A leucine set between a valine and a glutamate in a loop marks this site on a GYD domain-containing protein from Nitrososphaerota. The binder is a nanobody, numbered sequentially along its chain. All structures and binding effects are predictions and may be mistaken.

Target: MSSSHKLFGIFAIHSPESCPLNNAKSKEVFKEIHNKLQSNAVKYGVQEINGFYMSVLEHEWVILVKSNSAHDIEQLCIESGISSFNTVKIVPLTDYHDVLNRINQNQ

Starting nanobody: QVQLVESGGGLVRTGGSLRLSCAASGSISSDTLMKWYRQAPGLQREWIATIYNRDRIEYASSVEGRFTGSRENEETVYLYLNNLEPEDTAVYYCEVENITTFDSYWGQGTQVTVSS

The two are predicted to dock like this:
């Protein structure tokens, strides 16, 4: 049952000019993102938010989520305000050891 | 416990140049960014530049090519304002922000007035 959900990375990049640390409008959106993420995750069937990390120096965010659908994650990003000042990539992630096991089993 | 002092503002004619400086007193860590903002009358504060180190400086598009930031040392940064226009009239502020704790400190500001 739980194996049907996959780990996805949300990789978000913004300009220095649009960064919440530098831009007042982005800052107001940023203050609401956590609450909106939690409520919209339920709405779009996103199972879990496994991490939300930021590189201030590179103006990049990494959000880890479990979901069945990249489309649902895209809607999550739009309605939570993440996409209002970020360019977002949504990619499936595979654990290192799962890949290693596949490589070793091809013998 | 960081205090910032901006200086170098003044009255200058269109096309003129100024050098602003921001000096920090107190302990500054490597986790700290020094930034420039300005606020014209009746407008919101506008981000101008972030100075990371000697080799990496980011500028707002509105000033790129005319303004140049530099860092002399961990406690002192400059902002060179060139080809000034009346629209550059504002109070210019320095901010120091720690990227780990998000503690920030602001200077009092220095007035730049560009006359026609």
């Amino acid at each position: 049952m739980s194996s049907s959900h996959k780990l996805f990375g949300i990789f978000a990049i913004h300009s220095p000019e649009s960064c919440p640390l530098n831009n007042a409008k982005s800052k107001e959106v940023f203050k609401e993102i956590h609450n909106k993420l939690q409520s919209n995750a339920v709405k779009y069937g996103v199972q879990e938010i496994n991490g939300f990390y930021m590189s201030v120096l590179e103006h990049e965010w990494v959000i880890l989520v479990k979901s069945n659908s990249a489309h649902d994650i895209e809607q999550l990003c739009i309605e939570s305000g993440i996409s209002s000042f970020n360019t977002v990539k949504i990619v499936p992630l595979t654990d290192y050891h799962d890949v290693l096991n596949r490589i070793n089993q091809n013998q | 416990q960081v205090q910032l002092v901006e200086s170098g503002g003044g009255l200058v004619r269109t096309g003129g140049s100024l050098r602003l400086s921001c000096a920090a007193s107190g302990s500054i860590s490597s986790d700290t960014l020094m930034k420039w903002y300005r606020q014209a009358p009746g407008l919101q504060r506008e981000w101008i530049a972030t100075i990371y180190n000697r080799d990496r400086i980011e500028y707002a598009s509105s000033v790129e090519g005319r303004f140049t930031g530099s860092r002399e040392n961990e406690e002192t940064v400059y902002l060179y304002l060139n080809n000034l226009e009346p629209e550059d009239t504002a109070v210019y502020y320095c901010e120091v922000e720690n990227i780990t704790t998000f503690d920030s400190y602001w200077g009092q500001g220095t007035q730049v007035t560009v006359s026609s």

The site comprises target Pro16, Glu17 and Ala24 in helices, His59 in a strand, and Leu21, Asn22, Val56, Leu57 and Glu58 in loops. Swaps always refer to the binder.

## Round 1

Phe102Leu replaces a CDR3 ring resting against target Leu21 and Val56. The variant's predicted bond with the target is stronger than the starting design's, and the swap is kept. Leucine only grazes the same residues, so the contacts do not explain the gain.

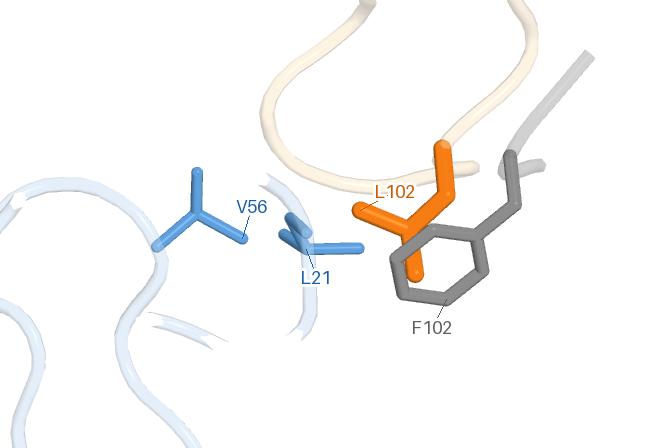
Phe102Leu beside target Leu21 and Val56, with the old side chain gray, the new one orange and target residues blue. Only one of the repeated predictions is pictured each time, with dashes for its possible hydrogen bonds; the text counts only contacts that most of the models share.

## Round 2

Tyr52Leu/Leu102Ser alters a CDR2 tyrosine that lies against target Leu57 and hydrogen-bonds to His59, plus the leucine grazing Leu21 and Val56. For binding, the pair presumably makes the nanobody inferior to the best design so far. No reliable pose emerges; either swap could cost hydrophobic contact.

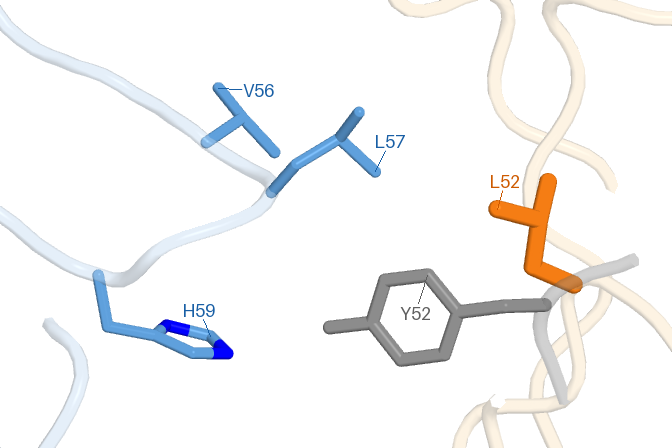
Tyr52Leu near target Val56, Leu57 and His59.

## Round 3

Leu33Glu/Arg56Phe changes a CDR1 leucine brushing target Val56 and Leu57, and a CDR2 arginine that hydrogen-bonds to Leu57's backbone and forms a salt bridge with target Glu58. The prediction: a far worse binder. Its placement is uncertain, but phenylalanine can make neither of arginine's bonds, and glutamate probably suits hydrophobic neighbors poorly.

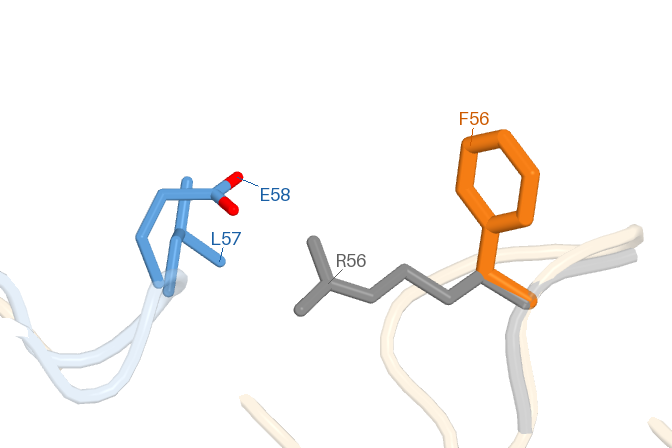
Arg56Phe, overlaid on the earlier pose, near target Leu57 and Glu58.

## Round 4

Thr50Val/Ile99Lys replaces a CDR2 threonine just reaching target Asn22 and a CDR3 isoleucine nestled against Val56 and Leu57. Predicted affinity falls sharply. The variant finds no dependable pose; a charge against two hydrophobic side chains is a plausible cause, though the lost hydroxyl may also matter.

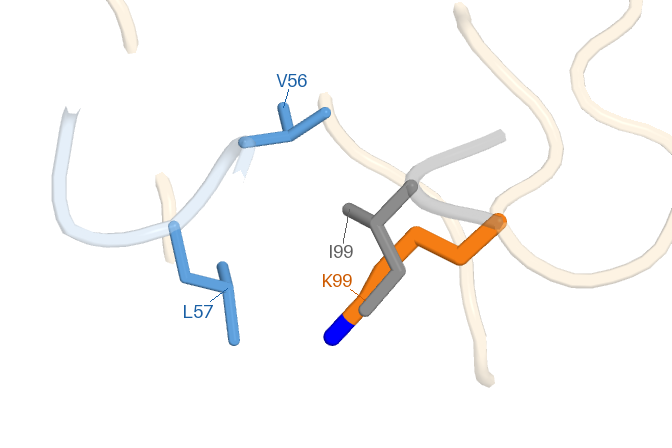
Ile99Lys, overlaid on the earlier pose, near target Val56 and Leu57.

## Round 5

Tyr52Asp/Arg56Tyr/Glu58Tyr changes three CDR2 residues. Tyr52 touches target Leu57 and His59, Arg56 holds target Leu57 and Glu58, and binder Glu58 lies against Pro16 and hydrogen-bonds to His59. The variant is likely to bind far less avidly than the best design so far. Its pose is unresolved, perhaps because so much of CDR2's polar network changes at once.

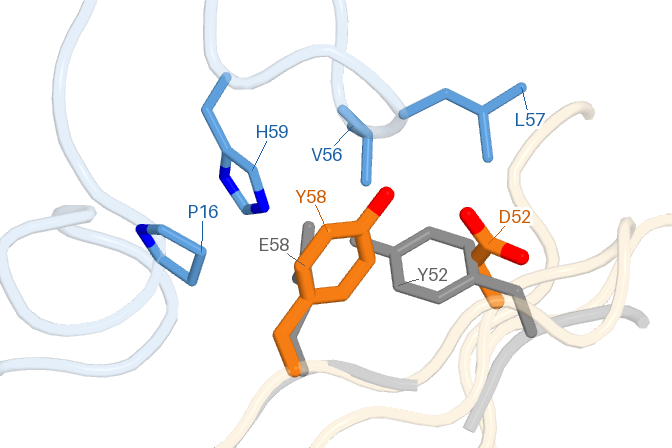
Glu58Tyr and Tyr52Asp, overlaid on the earlier pose, near target Pro16, Val56, Leu57 and His59.

## Round 6

Leu33Asp/Tyr52Ile/Leu102Met alters residues that respectively graze target Val56 and Leu57, engage Leu57 and His59, and graze Leu21 and Val56. The modelled bond with the target is much weaker. No trustworthy pose results. A carboxylate at 33, beside hydrophobic residues, is again a suspect, but is not tested alone.

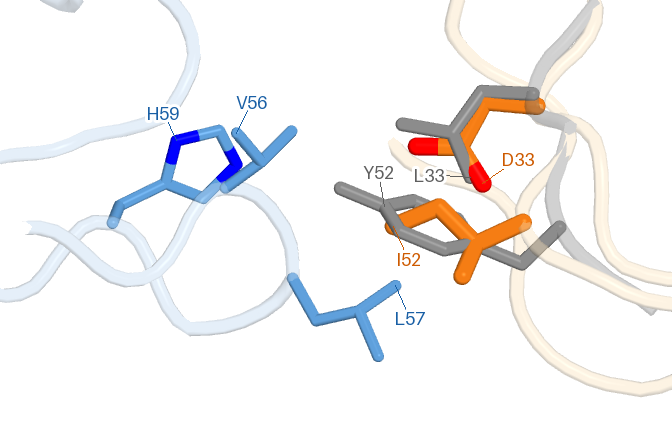
Tyr52Ile and Leu33Asp, overlaid on the earlier pose, near target Val56, Leu57 and His59.

## Round 7

Arg54Lys/Glu97Leu changes a CDR2 arginine without steady target contact and a CDR3 glutamate skimming target Leu21 and Val56. The pair presumably makes a binder superior to the best design so far, and both swaps carry forward. Lys54 makes no lasting contact either, and Leu97 skims Leu21. Removing a charge beside hydrophobic residues may help, although neither swap can be credited separately.

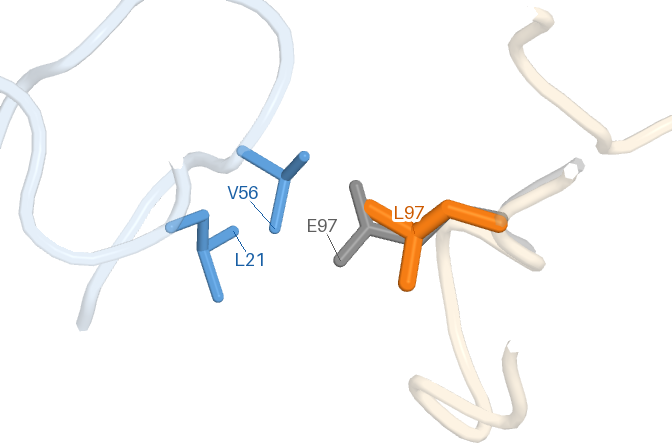
Glu97Leu near target Leu21 and Val56.

## Round 8

Tyr52Met/Glu58Val replaces the two hydrogen-bond partners of target His59, which also rest on Leu57 and Pro16, respectively. The prediction: a much worse binder. Met52 only brushes Leu57 and His59, Val58 still meets Pro16, and binder Arg56 loses its bond to Leu57's backbone. Leaving His59 without either partner probably contributes.

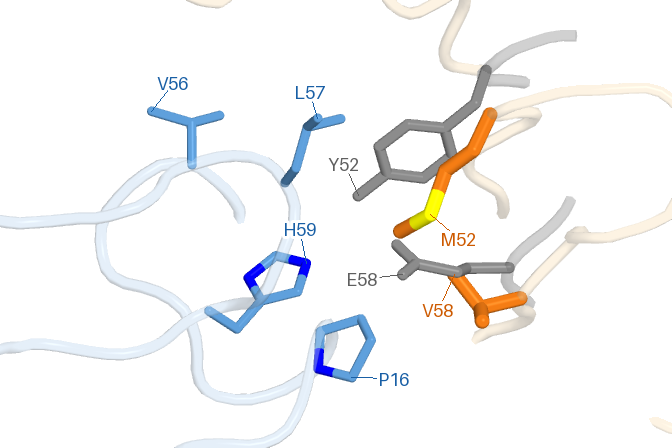
Tyr52Met and Glu58Val near target Pro16, Val56, Leu57 and His59.

## Round 9

Ser29Asn/Tyr52Ile changes a CDR1 serine with no stable target contact and the tyrosine engaging target Leu57 and His59. Computed affinity rises, and both swaps are retained. Asn29 makes no steady contact and Ile52 only grazes Leu57, leaving the gain unexplained. The tyrosine's hydrogen bond appears dispensable while binder Glu58 remains, and round 6's loss probably involves its other swaps.

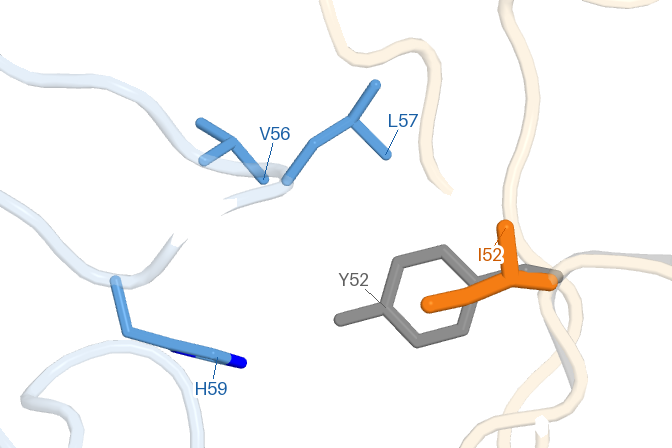
Tyr52Ile near target Val56, Leu57 and His59.

## Round 10

Arg56Glu/Glu58Gly replaces the arginine bonded to target Leu57 and Glu58, and the glutamate contacting Pro16 and His59. The variant is likely to bind far less avidly than the best design so far. No convincing pose is found. Glu56 would face a like charge on target Glu58, and glycine has no side chain to offer His59.

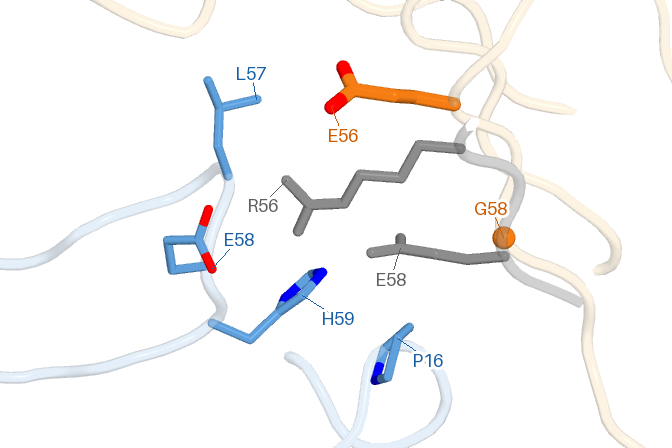
Glu58Gly and Arg56Glu near target Pro16, Leu57, Glu58 and His59.

## Round 11

Leu33Ile reshapes a side chain that now sits against target Leu57. The predicted bond is about as strong as in the best design so far, and the swap is not adopted. Ile33 lightly touches Val56 and Leu57 while binder Ile52 settles against Leu57, so the changes may offset each other.

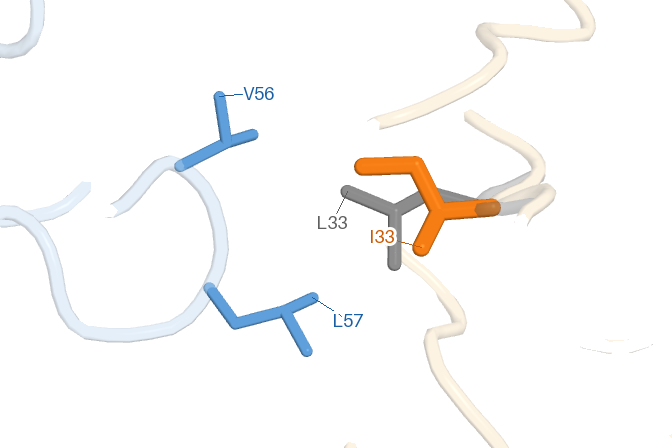
Leu33Ile near target Val56 and Leu57.

## Round 12

Leu33Ile/Met34Phe/Thr100Phe combines the same swap, at the leucine against target Leu57, with changes at CDR1 and CDR3 positions lacking steady contact. Together they presumably make a binder superior to the best design so far, and all three are kept.

Ile33 and Ile52 behave as in round 11, and binder Lys35 regains a hydrogen bond to target Leu21's backbone that the starting design had. Since Leu33Ile alone is neutral, one or both phenylalanines are probably needed. Neither steadily touches the target, so they may act by shaping the loops.

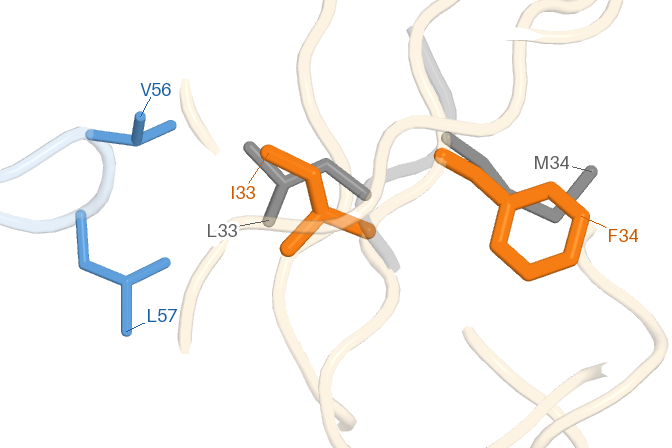
Leu33Ile and Met34Phe with target Val56 and Leu57.

## Round 13

Ile33Thr/Leu102Ile changes an isoleucine skimming target Val56 and Leu57 and a leucine skimming Val56. The prediction: a worse binder. Thr33 has no steady contact, while Ile102 brushes Leu21 and Val56. Reduced hydrophobic cover at 33 could be responsible, as could the altered branching at 102.

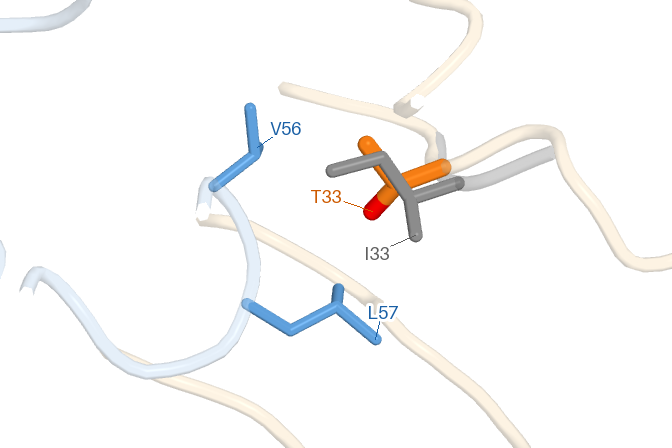
Ile33Thr near target Val56 and Leu57.

## Round 14

Glu58Asp/Ile99Thr alters the glutamate that lies against target Pro16 and His59 and hydrogen-bonds to the latter, plus the isoleucine against Val56 and Leu57. Predicted affinity falls. Asp58 keeps Pro16 but loses His59, apparently being too short. Thr99 retains both neighbors, though its polarity may suit them less.

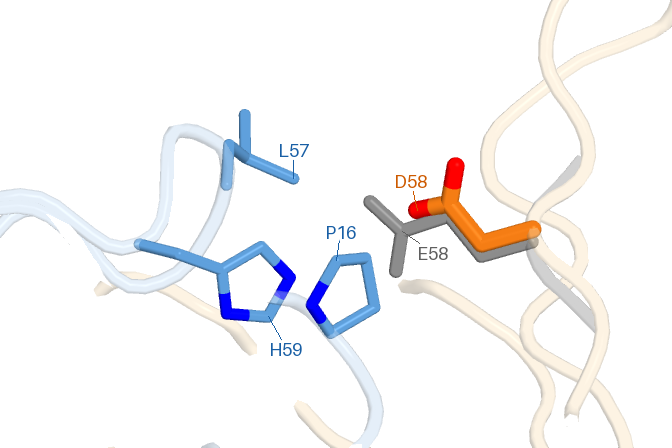
Glu58Asp near target Pro16, Leu57 and His59.

## Round 15

Leu102Glu replaces the leucine in light contact with target Val56. The variant is likely to bind far less avidly than the best design so far. It has no reliable pose. This lone swap suggests that even a marginal contact on this hydrophobic patch tolerates a negative charge poorly.

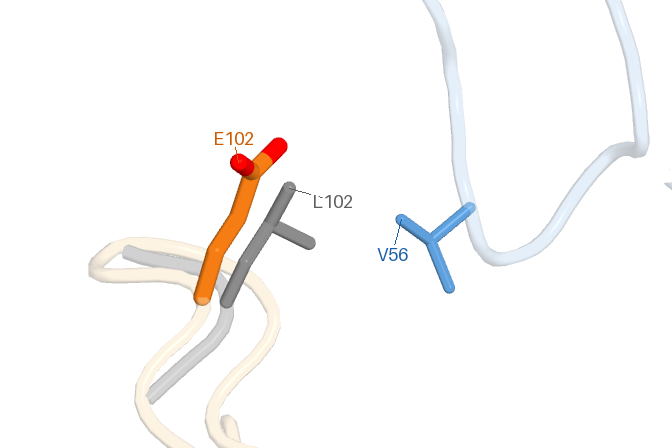
Leu102Glu, overlaid on the earlier pose, near target Val56.

## Round 16

Ile33Val/Lys35His changes the isoleucine grazing target Val56 and Leu57, and a CDR1 lysine that hydrogen-bonds to Asn22 and Leu21's backbone. The computed bond with the target is much weaker. Val33 just reaches Leu57, and His35 merely brushes Asn22. Histidine lacks lysine's reach, and the lost hydrogen bonds are the likelier cause.

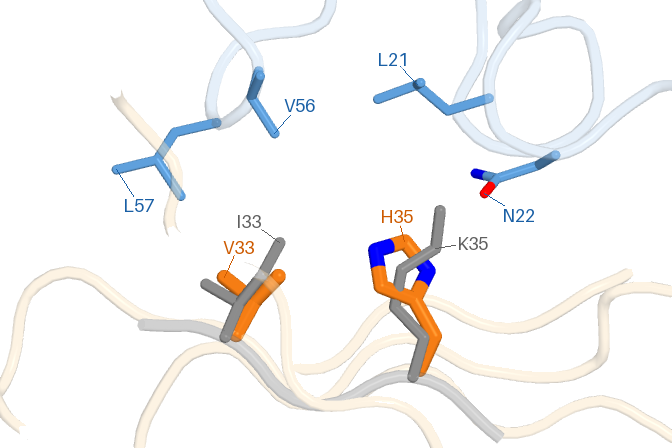
Lys35His and Ile33Val near target Leu21, Asn22, Val56 and Leu57.

## Round 17

Ile33Phe/Thr50Ile enlarges residues that lightly touch target Val56 and Leu57, and Asn22, respectively. The pair presumably makes the binder far inferior to the best design so far. The pose is uncertain. Crowding is possible, and, as in round 4, a hydroxyl beside polar Asn22 disappears.

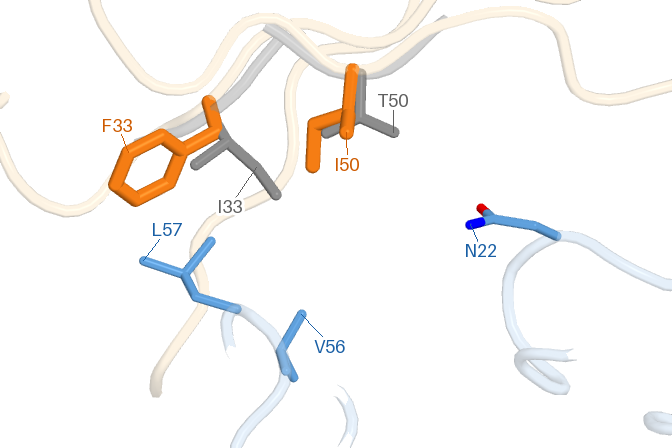
Ile33Phe and Thr50Ile near target Asn22, Val56 and Leu57.

## Round 18

Leu97Tyr/Ile99Val changes a leucine brushing target Leu21 and Val56 and the isoleucine seated against Val56 and Leu57. The prediction: a far worse binder. No dependable pose emerges; tyrosine may be too bulky, or valine may cover too little of the patch.

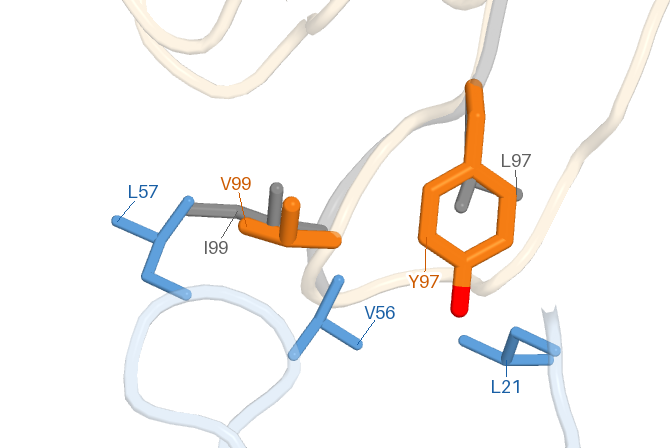
Ile99Val and Leu97Tyr, overlaid on the earlier pose, near target Leu21, Val56 and Leu57.

## The final design

The best design overall comes from round 12 and carries Ser29Asn/Leu33Ile/Met34Phe/Tyr52Ile/Arg54Lys/Glu97Leu/Thr100Phe/Phe102Leu. It is predicted to bind far better than the starting nanobody, with a confidently modelled interface.

Final nanobody: QVQLVESGGGLVRTGGSLRLSCAASGSINSDTIFKWYRQAPGLQREWIATIINKDRIEYASSVEGRFTGSRENEETVYLYLNNLEPEDTAVYYCEVLNIFTLDSYWGQGTQVTVSS

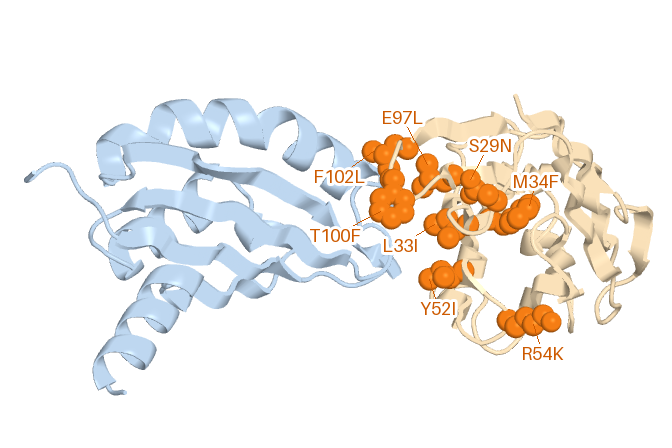
The final complex, with the target pale blue, the binder pale orange and side chains differing from the start as orange spheres.

## What the target wants

The predictions favor polar anchors around a hydrophobic patch. Binder Lys35 bonds to target Asn22 and Leu21's backbone, Arg56 to target Glu58 and Leu57's backbone, and binder Glu58 to His59 while resting on Pro16. Long side chains with these charges appear preferred: every variant replacing one fares worse, although always alongside other swaps. In the framework, never varied here, binder Trp47 lies against target Pro16, Glu17 and Asn22, and Ser61 hydrogen-bonds to Glu17.

Against target Leu21, Val56 and Leu57, the predictions favor medium-sized aliphatic residues: isoleucine at 99 and 52, leucine at 97 and 102, and either at 33. They argue against charges on this patch, most directly glutamate at 102, and more tentatively against small polar residues or added rings there, or replacing Thr50 with a purely hydrophobic residue.